The target is an STM3941 family protein from Cytophagales.

Target sequence: MTIDQDGITDNSNATSVGLIEWGDITDIGTVQVASTKILMLETDKPDKYIEQAKNGISKRAMKANHKMYGSPLSIISNSLKIKYDDLEKLIREEFEKRKKKKRHHIE

Starting binder sequence: QSSYSIEYLRSKIFDKNGKFTVDDDLDLDEAQRVIYRELERRIKEGDDDDDELDRLVPLLQAVEALIAQQ

All structures and binding effects described here come from a computational model, and none has been measured.

The first variant is p.Asp50Glu, in the binder's third helix, where the backbone of Asp50 hydrogen-bonds to target Arg60. Honestly, the mutant looks like an improvement in predicted binding. Glu50 keeps that bond and adds a salt bridge to Arg60, while binder Asp48 loses its links to target Arg60 and Lys63. The longer side chain probably brings its charge within easier reach of the arginine. This becomes the best design so far.

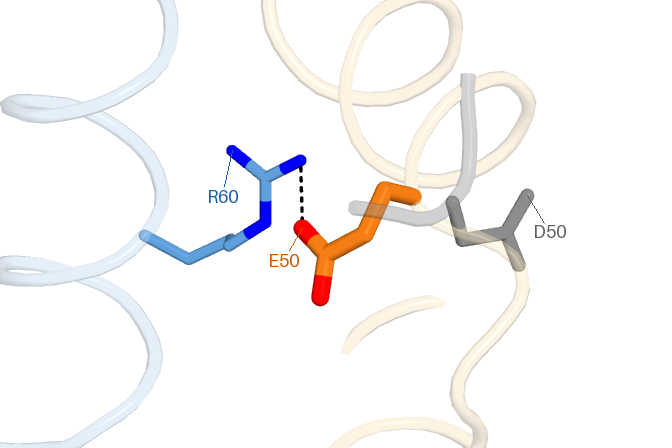
Close-up of p.Asp50Glu beside target Arg60, with the old side chain in gray, the new one in orange and the target in blue. Dashes in these pictures mark polar contacts in a single prediction; only those that persist from model to model count as bonds in the text.

Further along that helix, p.Pro58Phe replaces a proline resting against target Met68. The change seems to help predicted binding. Phe58 covers target Ala64 and Tyr69 as well as Met68. The ring suits this largely nonpolar patch, and removing a proline may also steady the helix. It is carried forward with Glu50.

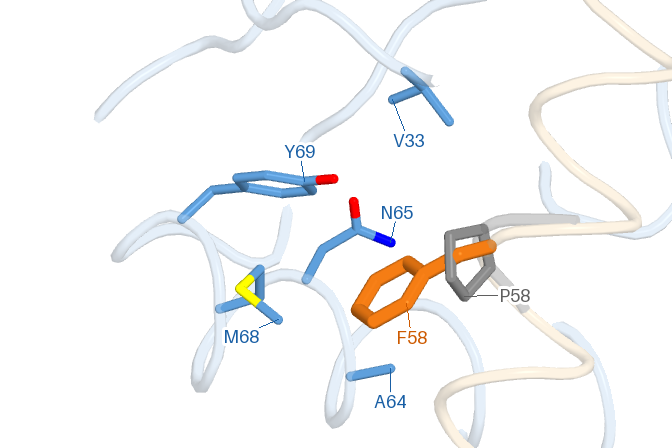
Close-up of p.Pro58Phe with target Val33, Ala64, Asn65, Met68 and Tyr69.

The next variant combines p.Phe14Leu, p.Glu40Val, p.Leu60Phe and p.Glu64Gln. Binder Phe14 lies against target Val33 and Ala34, Glu40 grazes target Ile57, and Leu60 meets target Thr15. Binder Glu64 sits against target Asn13, Thr15 and Ile76, hydrogen-bonding to Ala14 and Thr15 in the same target loop. The predicted effect on the target is a severe impairment. The model cannot place the binder reliably, so there are no contacts to assign blame, and the set is dropped.

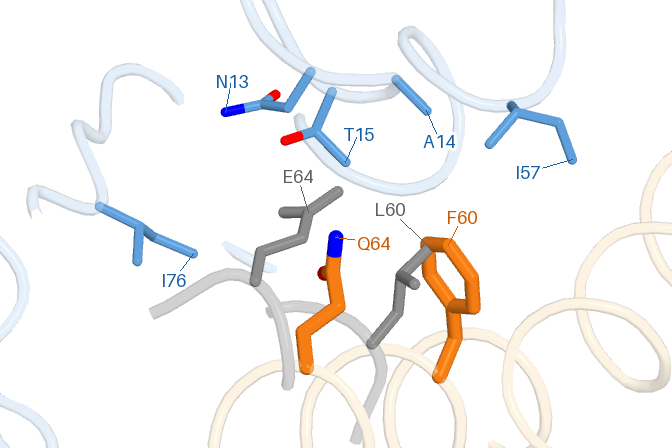
Close-up of p.Glu64Gln and p.Leu60Phe with target Asn13, Ala14, Thr15, Ile57 and Ile76.

At the binder's N-terminus, p.Gln1Asn shortens a residue with no lasting target contact. The mutant looks like a wash in the model. Asn1 also stays clear of the target, which likely explains the indifference, and Gln1 is retained.

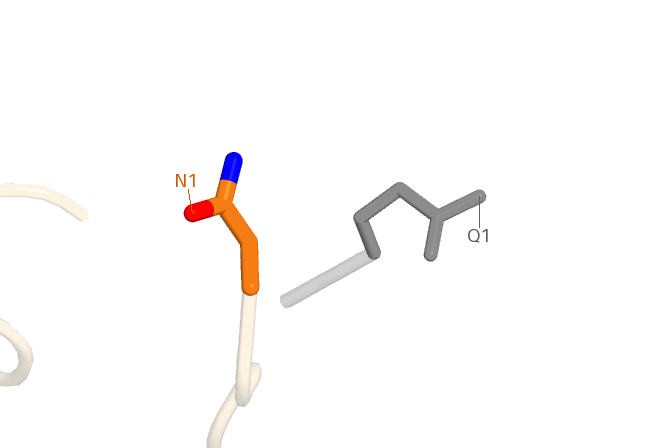
Close-up of p.Gln1Asn, with the old binder laid onto the new pose and no target residue near enough to draw.

Another variant carries p.Phe14Tyr, p.Tyr36Trp, p.Leu39Ala and p.Glu64Ser. Binder Phe14 touches target Val33 and Ala34, and Glu64 holds the target's Thr15 loop. In the binder's second helix, Tyr36 and Leu39 lean on target Ile57, with Tyr36 also reaching Ala14. The combination seems to hurt predicted binding badly. The binder shifts, Tyr14 and Ser64 disengage, and Trp36 and Ala39 touch only Ile57. Serine may be too short to reach the loop, though no mutation is tested alone here. None is kept.

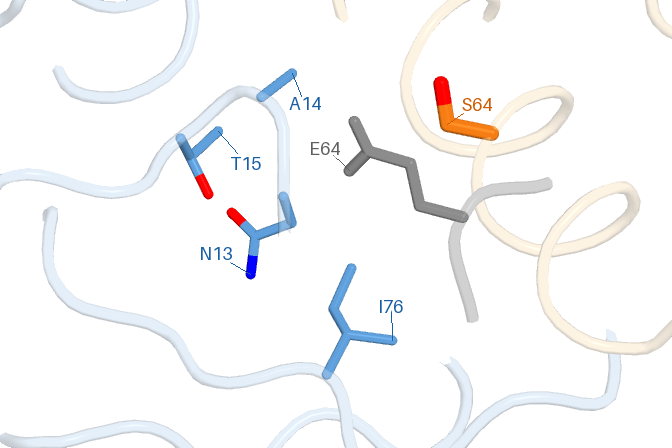
Close-up of p.Glu64Ser with target Asn13, Ala14, Thr15 and Ile76.

The mutations p.Tyr36Arg, p.Asp54Ser, p.Gln61Asn and p.Glu64Ala come together. Binder Tyr36 contacts target Ala14 and Ile57, and Asp54 forms salt bridges with target Arg60 and Lys67. Binder Gln61 nestles among target Thr15, Ile38 and Ile76 and hydrogen-bonds to Asn65 and Ser74, while Glu64 bonds to the Thr15 loop. A large impairment is the computed result, with no dependable binding position. Shortening several polar side chains at once plausibly removes too much support, and the variant is discarded.

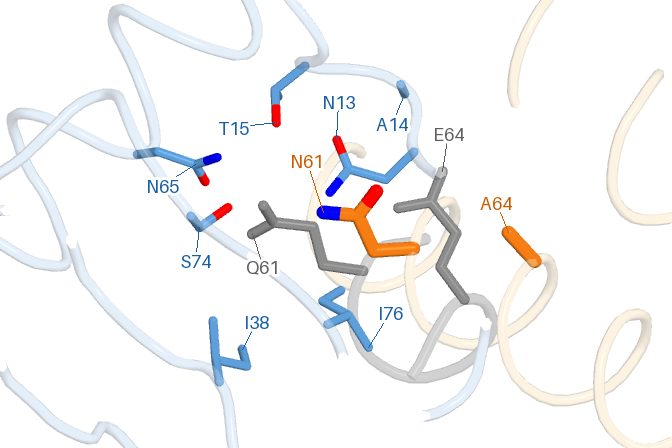
Close-up of p.Gln61Asn and p.Glu64Ala with target Asn13, Ala14, Thr15, Ile38, Asn65, Ser74 and Ile76.

In the third helix, p.Ala62Trp enlarges a residue that only brushes target Val33, Ala34 and Thr36. Frankly, the mutant looks like a big step backward in predicted binding. Trp62 does press on Val33, but binder Phe14 loses target Ala34 and binder Gln61 loses target Ile38. The indole probably needs more room than this spot offers and disturbs its neighbors. Ala62 stays.

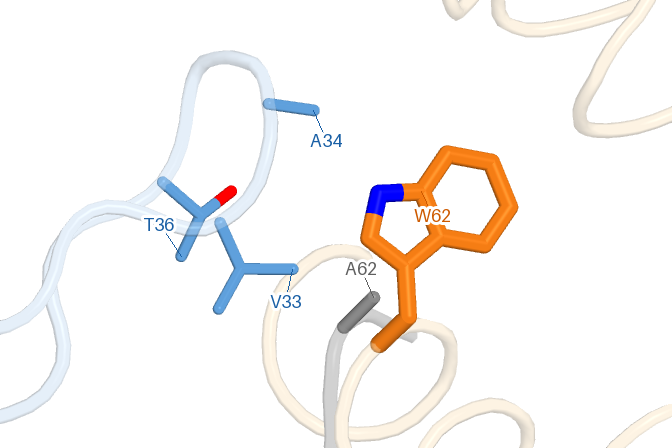
Close-up of p.Ala62Trp with target Val33, Ala34 and Thr36.

Near the end of that helix, p.Ile67Leu alters a residue in slight contact with target Asn78. It seems not to matter for predicted binding. Leu67 has no persistent target contact, suggesting that the isoleucine side chain adds little. The mutation is not adopted.

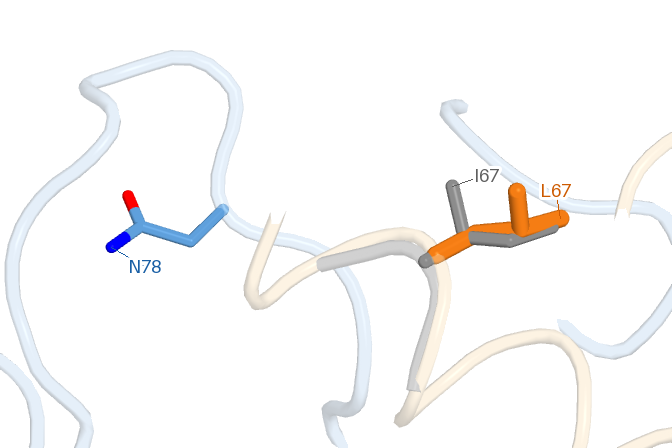
Close-up of p.Ile67Leu with target Asn78.

The following variant has p.Leu53Trp, p.Glu64Thr, p.Leu66Ser and p.Gln69His, all in the third helix. Binder Leu53 lies along target Arg60, Glu64 engages the target's Thr15 loop, Leu66 rests on target Thr36, and Gln69 skims target Thr36 and Lys37. The forecast is a major impairment, and the model finds no convincing placement. Losing the reach of Glu64 could contribute, as could added bulk at position 53, but the effects cannot be separated. The set is dropped.

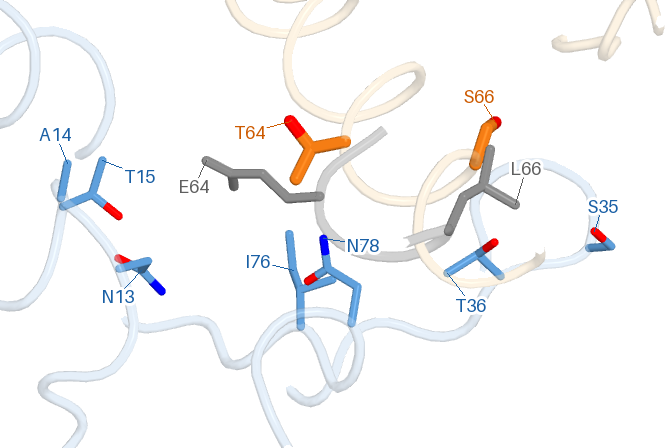
Close-up of p.Glu64Thr and p.Leu66Ser with target Asn13, Ala14, Thr15, Ser35, Thr36, Ile76 and Asn78.

Next come p.Ile13Val, p.Glu40Gln, p.Leu66Ser and p.Ala68Leu. Binder Ile13 and Glu40 lightly touch target Ala34 and Ile57 respectively, while Leu66 sits on target Thr36 and Ala68 on target Asn78. This mutant looks like a long step backward in the model. Leu68 spreads across target Asn78, Ser79 and Lys81, and Gln40 still grazes Ile57. However, Val13 loses touch, Ser66 leaves Thr36, and the contacts of binder Phe14 with target Ala34 and binder Gln61 with target Ile38 disappear. Gains at the rim apparently fail to offset these losses, and nothing is kept.

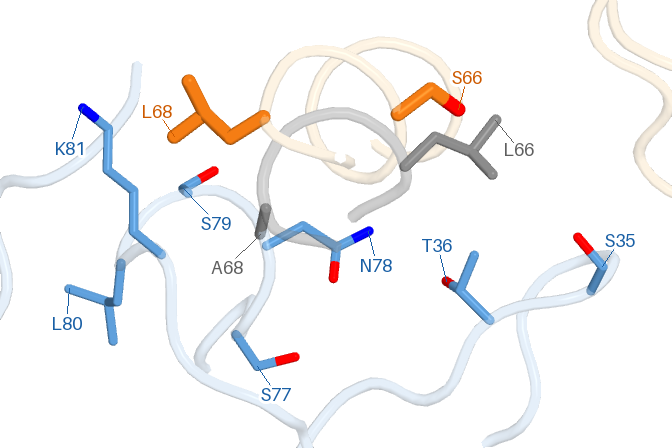
Close-up of p.Ala68Leu and p.Leu66Ser with target Ser35, Thr36, Ser77, Asn78, Ser79, Leu80 and Lys81.

In a binder loop, p.Asp25Gly removes a side chain that makes no regular contact with the target. The change seems to leave predicted binding as it was. Gly25 is equally uninvolved, so this charge is probably irrelevant to the interface. Asp25 remains.

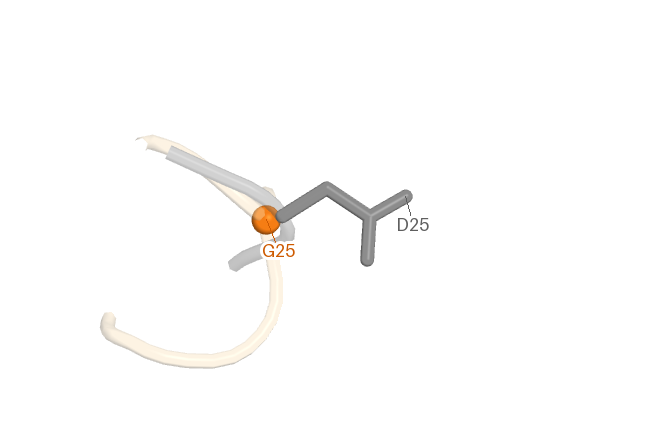
Close-up of p.Asp25Gly, with no target residue near enough to draw.

A further variant joins p.Phe14Leu, p.Glu50Asp, p.Val57Asn and p.Gln61Glu. Binder Phe14 covers target Val33 and Ala34, Glu50 pairs with target Arg60, Val57 fits against target Arg60, Ala61 and Ala64, and Gln61 bonds to target Asn65 and Ser74. The expected effect is a severe impairment, and no reliable complex emerges. Besides undoing the earlier gain at position 50, the set puts an amide against small nonpolar residues and a charge beside target Ile38 and Ile76, either of which could be costly. It is discarded.

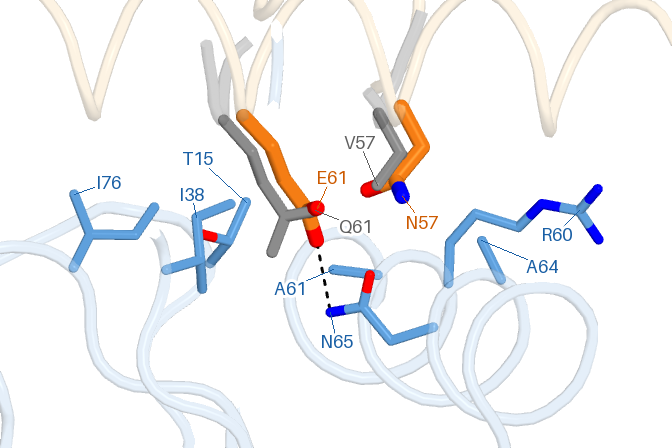
Close-up of p.Gln61Glu and p.Val57Asn with target Thr15, Ile38, Arg60, Ala61, Ala64, Asn65 and Ile76.

In the second helix, p.Ile43Asn replaces a residue lying against target Ile57 and Arg60. Honestly, the mutant looks like a large step backward for predicted binding. Asn43 only skims target Gly56 and Ile57, and binder Glu50 loses its backbone hydrogen bond to Arg60. A small polar amide is probably a poor cover for an isoleucine and the aliphatic stem of an arginine. Ile43 stays.

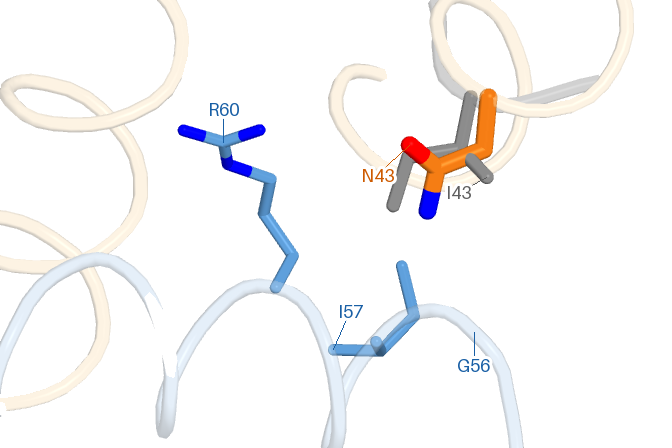
Close-up of p.Ile43Asn with target Gly56, Ile57 and Arg60.

The next combination is p.Phe14Leu, p.Phe20Tyr, p.Tyr36Glu and p.Phe58Gln. Binder Phe14 contacts target Val33 and Ala34, Phe20 brushes target Ser35, Tyr36 meets target Ala14 and Ile57, and Phe58 covers target Ala64, Met68 and Tyr69. Together they seem to help predicted binding. Gln58 touches target Val33 and hydrogen-bonds to Tyr69, Glu36 keeps the tyrosine's partners, and Leu14 and Tyr20 make only light contact. Binder Gln61 gains a hydrogen bond to target Thr15, and the backbone of binder Ile67 gains one to target Lys81, though Glu64 loses its bond to target Ala14.

No single mutation can take the credit, but position 58 evidently need not be aromatic. Leu14 also appeared in two poorly rated sets, and its presence here suggests it was not their sole problem. This variant becomes the best design so far.

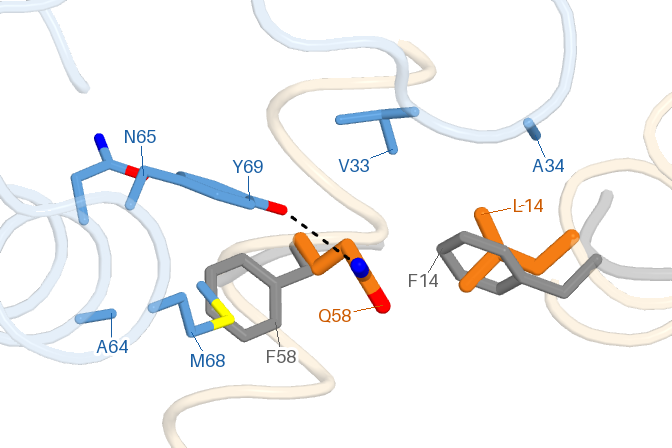
Close-up of p.Phe58Gln and p.Phe14Leu with target Val33, Ala34, Ala64, Asn65, Met68 and Tyr69.

On that background come p.Glu36Asn, p.Glu50Gln, p.Leu53Asn and p.Ala65Gln. Binder Glu36 touches target Ala14 and Ile57, Glu50 and Leu53 engage target Arg60, and Ala65 sits on target Thr36. The model points to a heavy impairment. Gln65 adds contact with target Ile76 and a hydrogen bond to the Lys37 backbone, and Asn53 still meets Arg60, but Asn36 loses Ala14 and Gln50 leaves Arg60. Hydrogen bonds from binder Gly18, Gln61 and Ile67 to target Ser35, Thr15 and Lys81 also go. These scattered losses may outweigh the local gain, and the set is dropped.

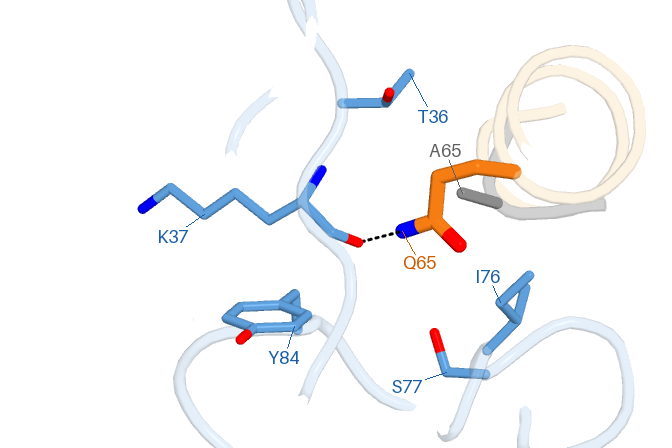
Close-up of p.Ala65Gln with target Thr36, Lys37, Ile76, Ser77 and Tyr84.

The mutation p.Glu64Gln now appears alone, replacing the glutamate that hydrogen-bonds to target Thr15 and touches Asn13 and Ile76. The mutant looks like a wash in predicted binding. Gln64 keeps those partners and hydrogen-bonds to Asn13 too, while binder Gly18 loses its backbone bond to target Ser35. Reach and hydrogen bonding therefore seem more important here than charge, and this mutation alone is unlikely to explain the poor result of the earlier set containing it. Glu64 is retained.

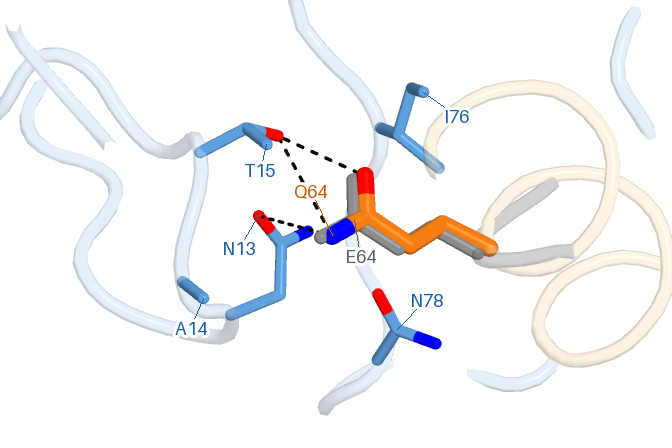
Close-up of p.Glu64Gln with target Asn13, Ala14, Thr15, Ile76 and Asn78.

Another variant brings p.Tyr20Phe, p.Glu36Gly, p.Glu50Ile and p.Ala65Val. Binder Tyr20 grazes target Ser35, Glu36 meets target Ala14 and Ile57, the Glu50 backbone bonds to target Arg60, and Ala65 rests on target Thr36. The set seems to hurt predicted binding greatly. Phe20 stays peripheral and Val65 reaches target Ile76, but Gly36 and Ile50 keep only faint contacts. The hydrogen bonds from binder Gly18, Gln61 and Ile67 to target Ser35, Thr15 and Lys81 vanish again. Both sets showing this pattern enlarge Ala65 and replace Glu36 and Glu50, so any of those changes could be responsible. None is kept.

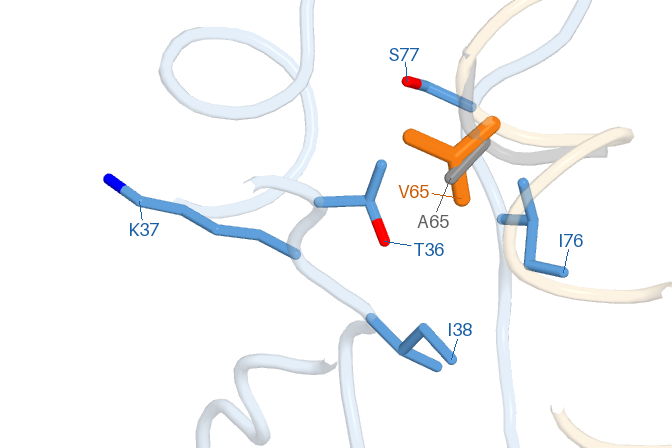
Close-up of p.Ala65Val with target Thr36, Lys37, Ile38, Ile76 and Ser77.

With p.Gln61Tyr, a ring replaces the binder glutamine that hydrogen-bonds to target Thr15, Asn65 and Ser74 and touches Ile38 and Ile76. The predicted effect on the target is a large impairment. Tyr61 still bonds to Asn65 and Ser74, but gives up the Thr15 bond and the Ile38 contact. Binder Asp51 loses its salt bridge to target Lys67, and binder Asp54 comes away from target Ala64. The ring probably fits this site poorly and unsettles the helix around it. Gln61 stays.

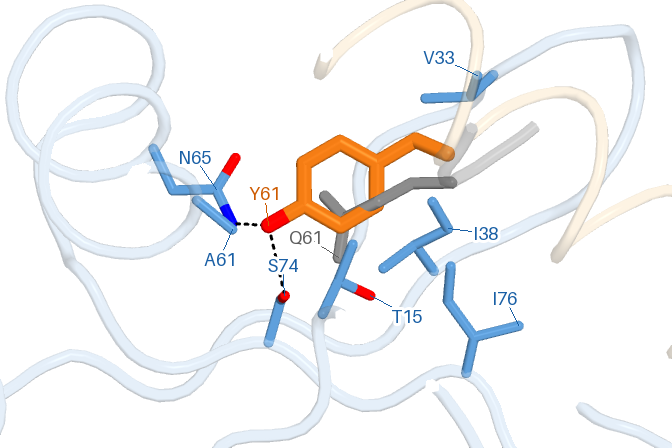
Close-up of p.Gln61Tyr with target Thr15, Val33, Ile38, Ala61, Asn65, Ser74 and Ile76.

The variant p.Leu66Tyr changes the binder leucine lying on target Thr36. In all honesty, it looks like a wash in the model. Tyr66 keeps Thr36 and hydrogen-bonds to target Ser35, while binder Tyr20 and Gln69 gain bonds to Ser35 and Thr36. The contacts do not explain why these additions bring no predicted benefit. Leu66 is retained.

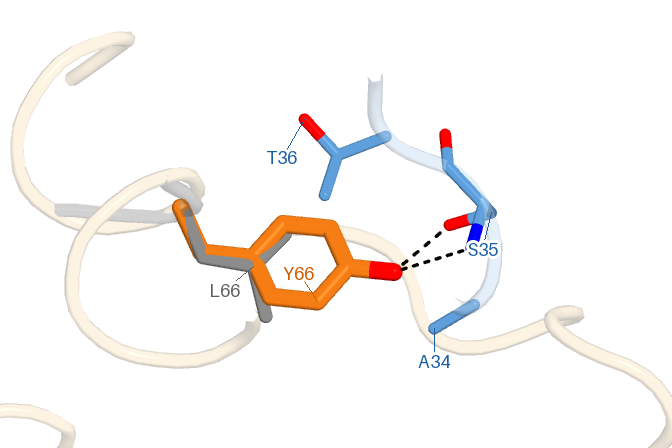
Close-up of p.Leu66Tyr with target Ala34, Ser35 and Thr36.

The best design overall carries p.Phe14Leu, p.Phe20Tyr, p.Tyr36Glu, p.Asp50Glu and p.Pro58Gln relative to the start. It is predicted to bind far better than the starting binder, and the model is confident in its interface.

Final binder sequence: QSSYSIEYLRSKILDKNGKYTVDDDLDLDEAQRVIERELERRIKEGDDDEDELDRLVQLLQAVEALIAQQ

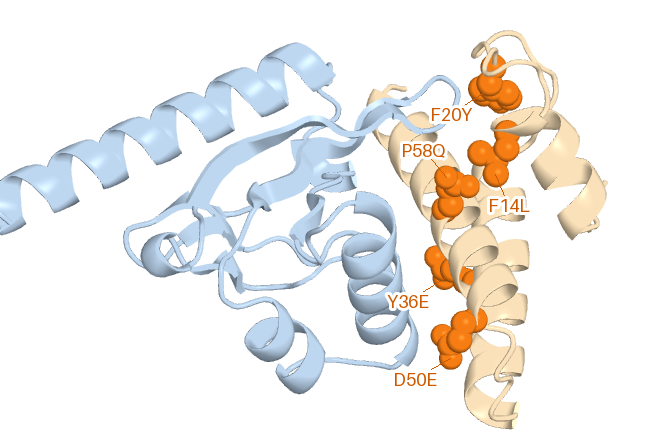
The whole final complex, with the target in pale blue, the binder in pale orange and the side chains that differ from the start as orange spheres.

The predictions favor a binder whose third helix carries most of the interface, with long polar side chains at its center. Binder position 61 prefers glutamine, which bonds to target Thr15, Asn65 and Ser74. Position 64 accepts glutamate or glutamine against the target's Thr15 loop, whereas shorter residues appear only in combinations that fare badly. Position 58 does better with phenylalanine than proline, and glutamine, bonded to target Tyr69, serves in the best design.

Along the target helix running from Ile57 to Lys67, the predictions favor nonpolar cover flanked by acids. Binder Ile43 has the most direct support as a hydrophobic anchor, accompanied by Leu39, Leu53 and Val57. Glutamate is preferred to aspartate at binder position 50, although only its backbone bond to target Arg60 persists in the final model, where binder Asp51 and Asp54 supply the salt bridges to target Lys67 and Arg60.

The changes the predictions most clearly disfavor are a large ring at binder position 61 or 62 and a small polar residue at 43. Keeping position 65 small and position 36 long is prudent, though that evidence comes only from combined mutations. The changes tried at binder positions 1, 25 and 67 make little computed difference, and extra contacts at the rim, as with Tyr66, are no assurance of better predicted binding.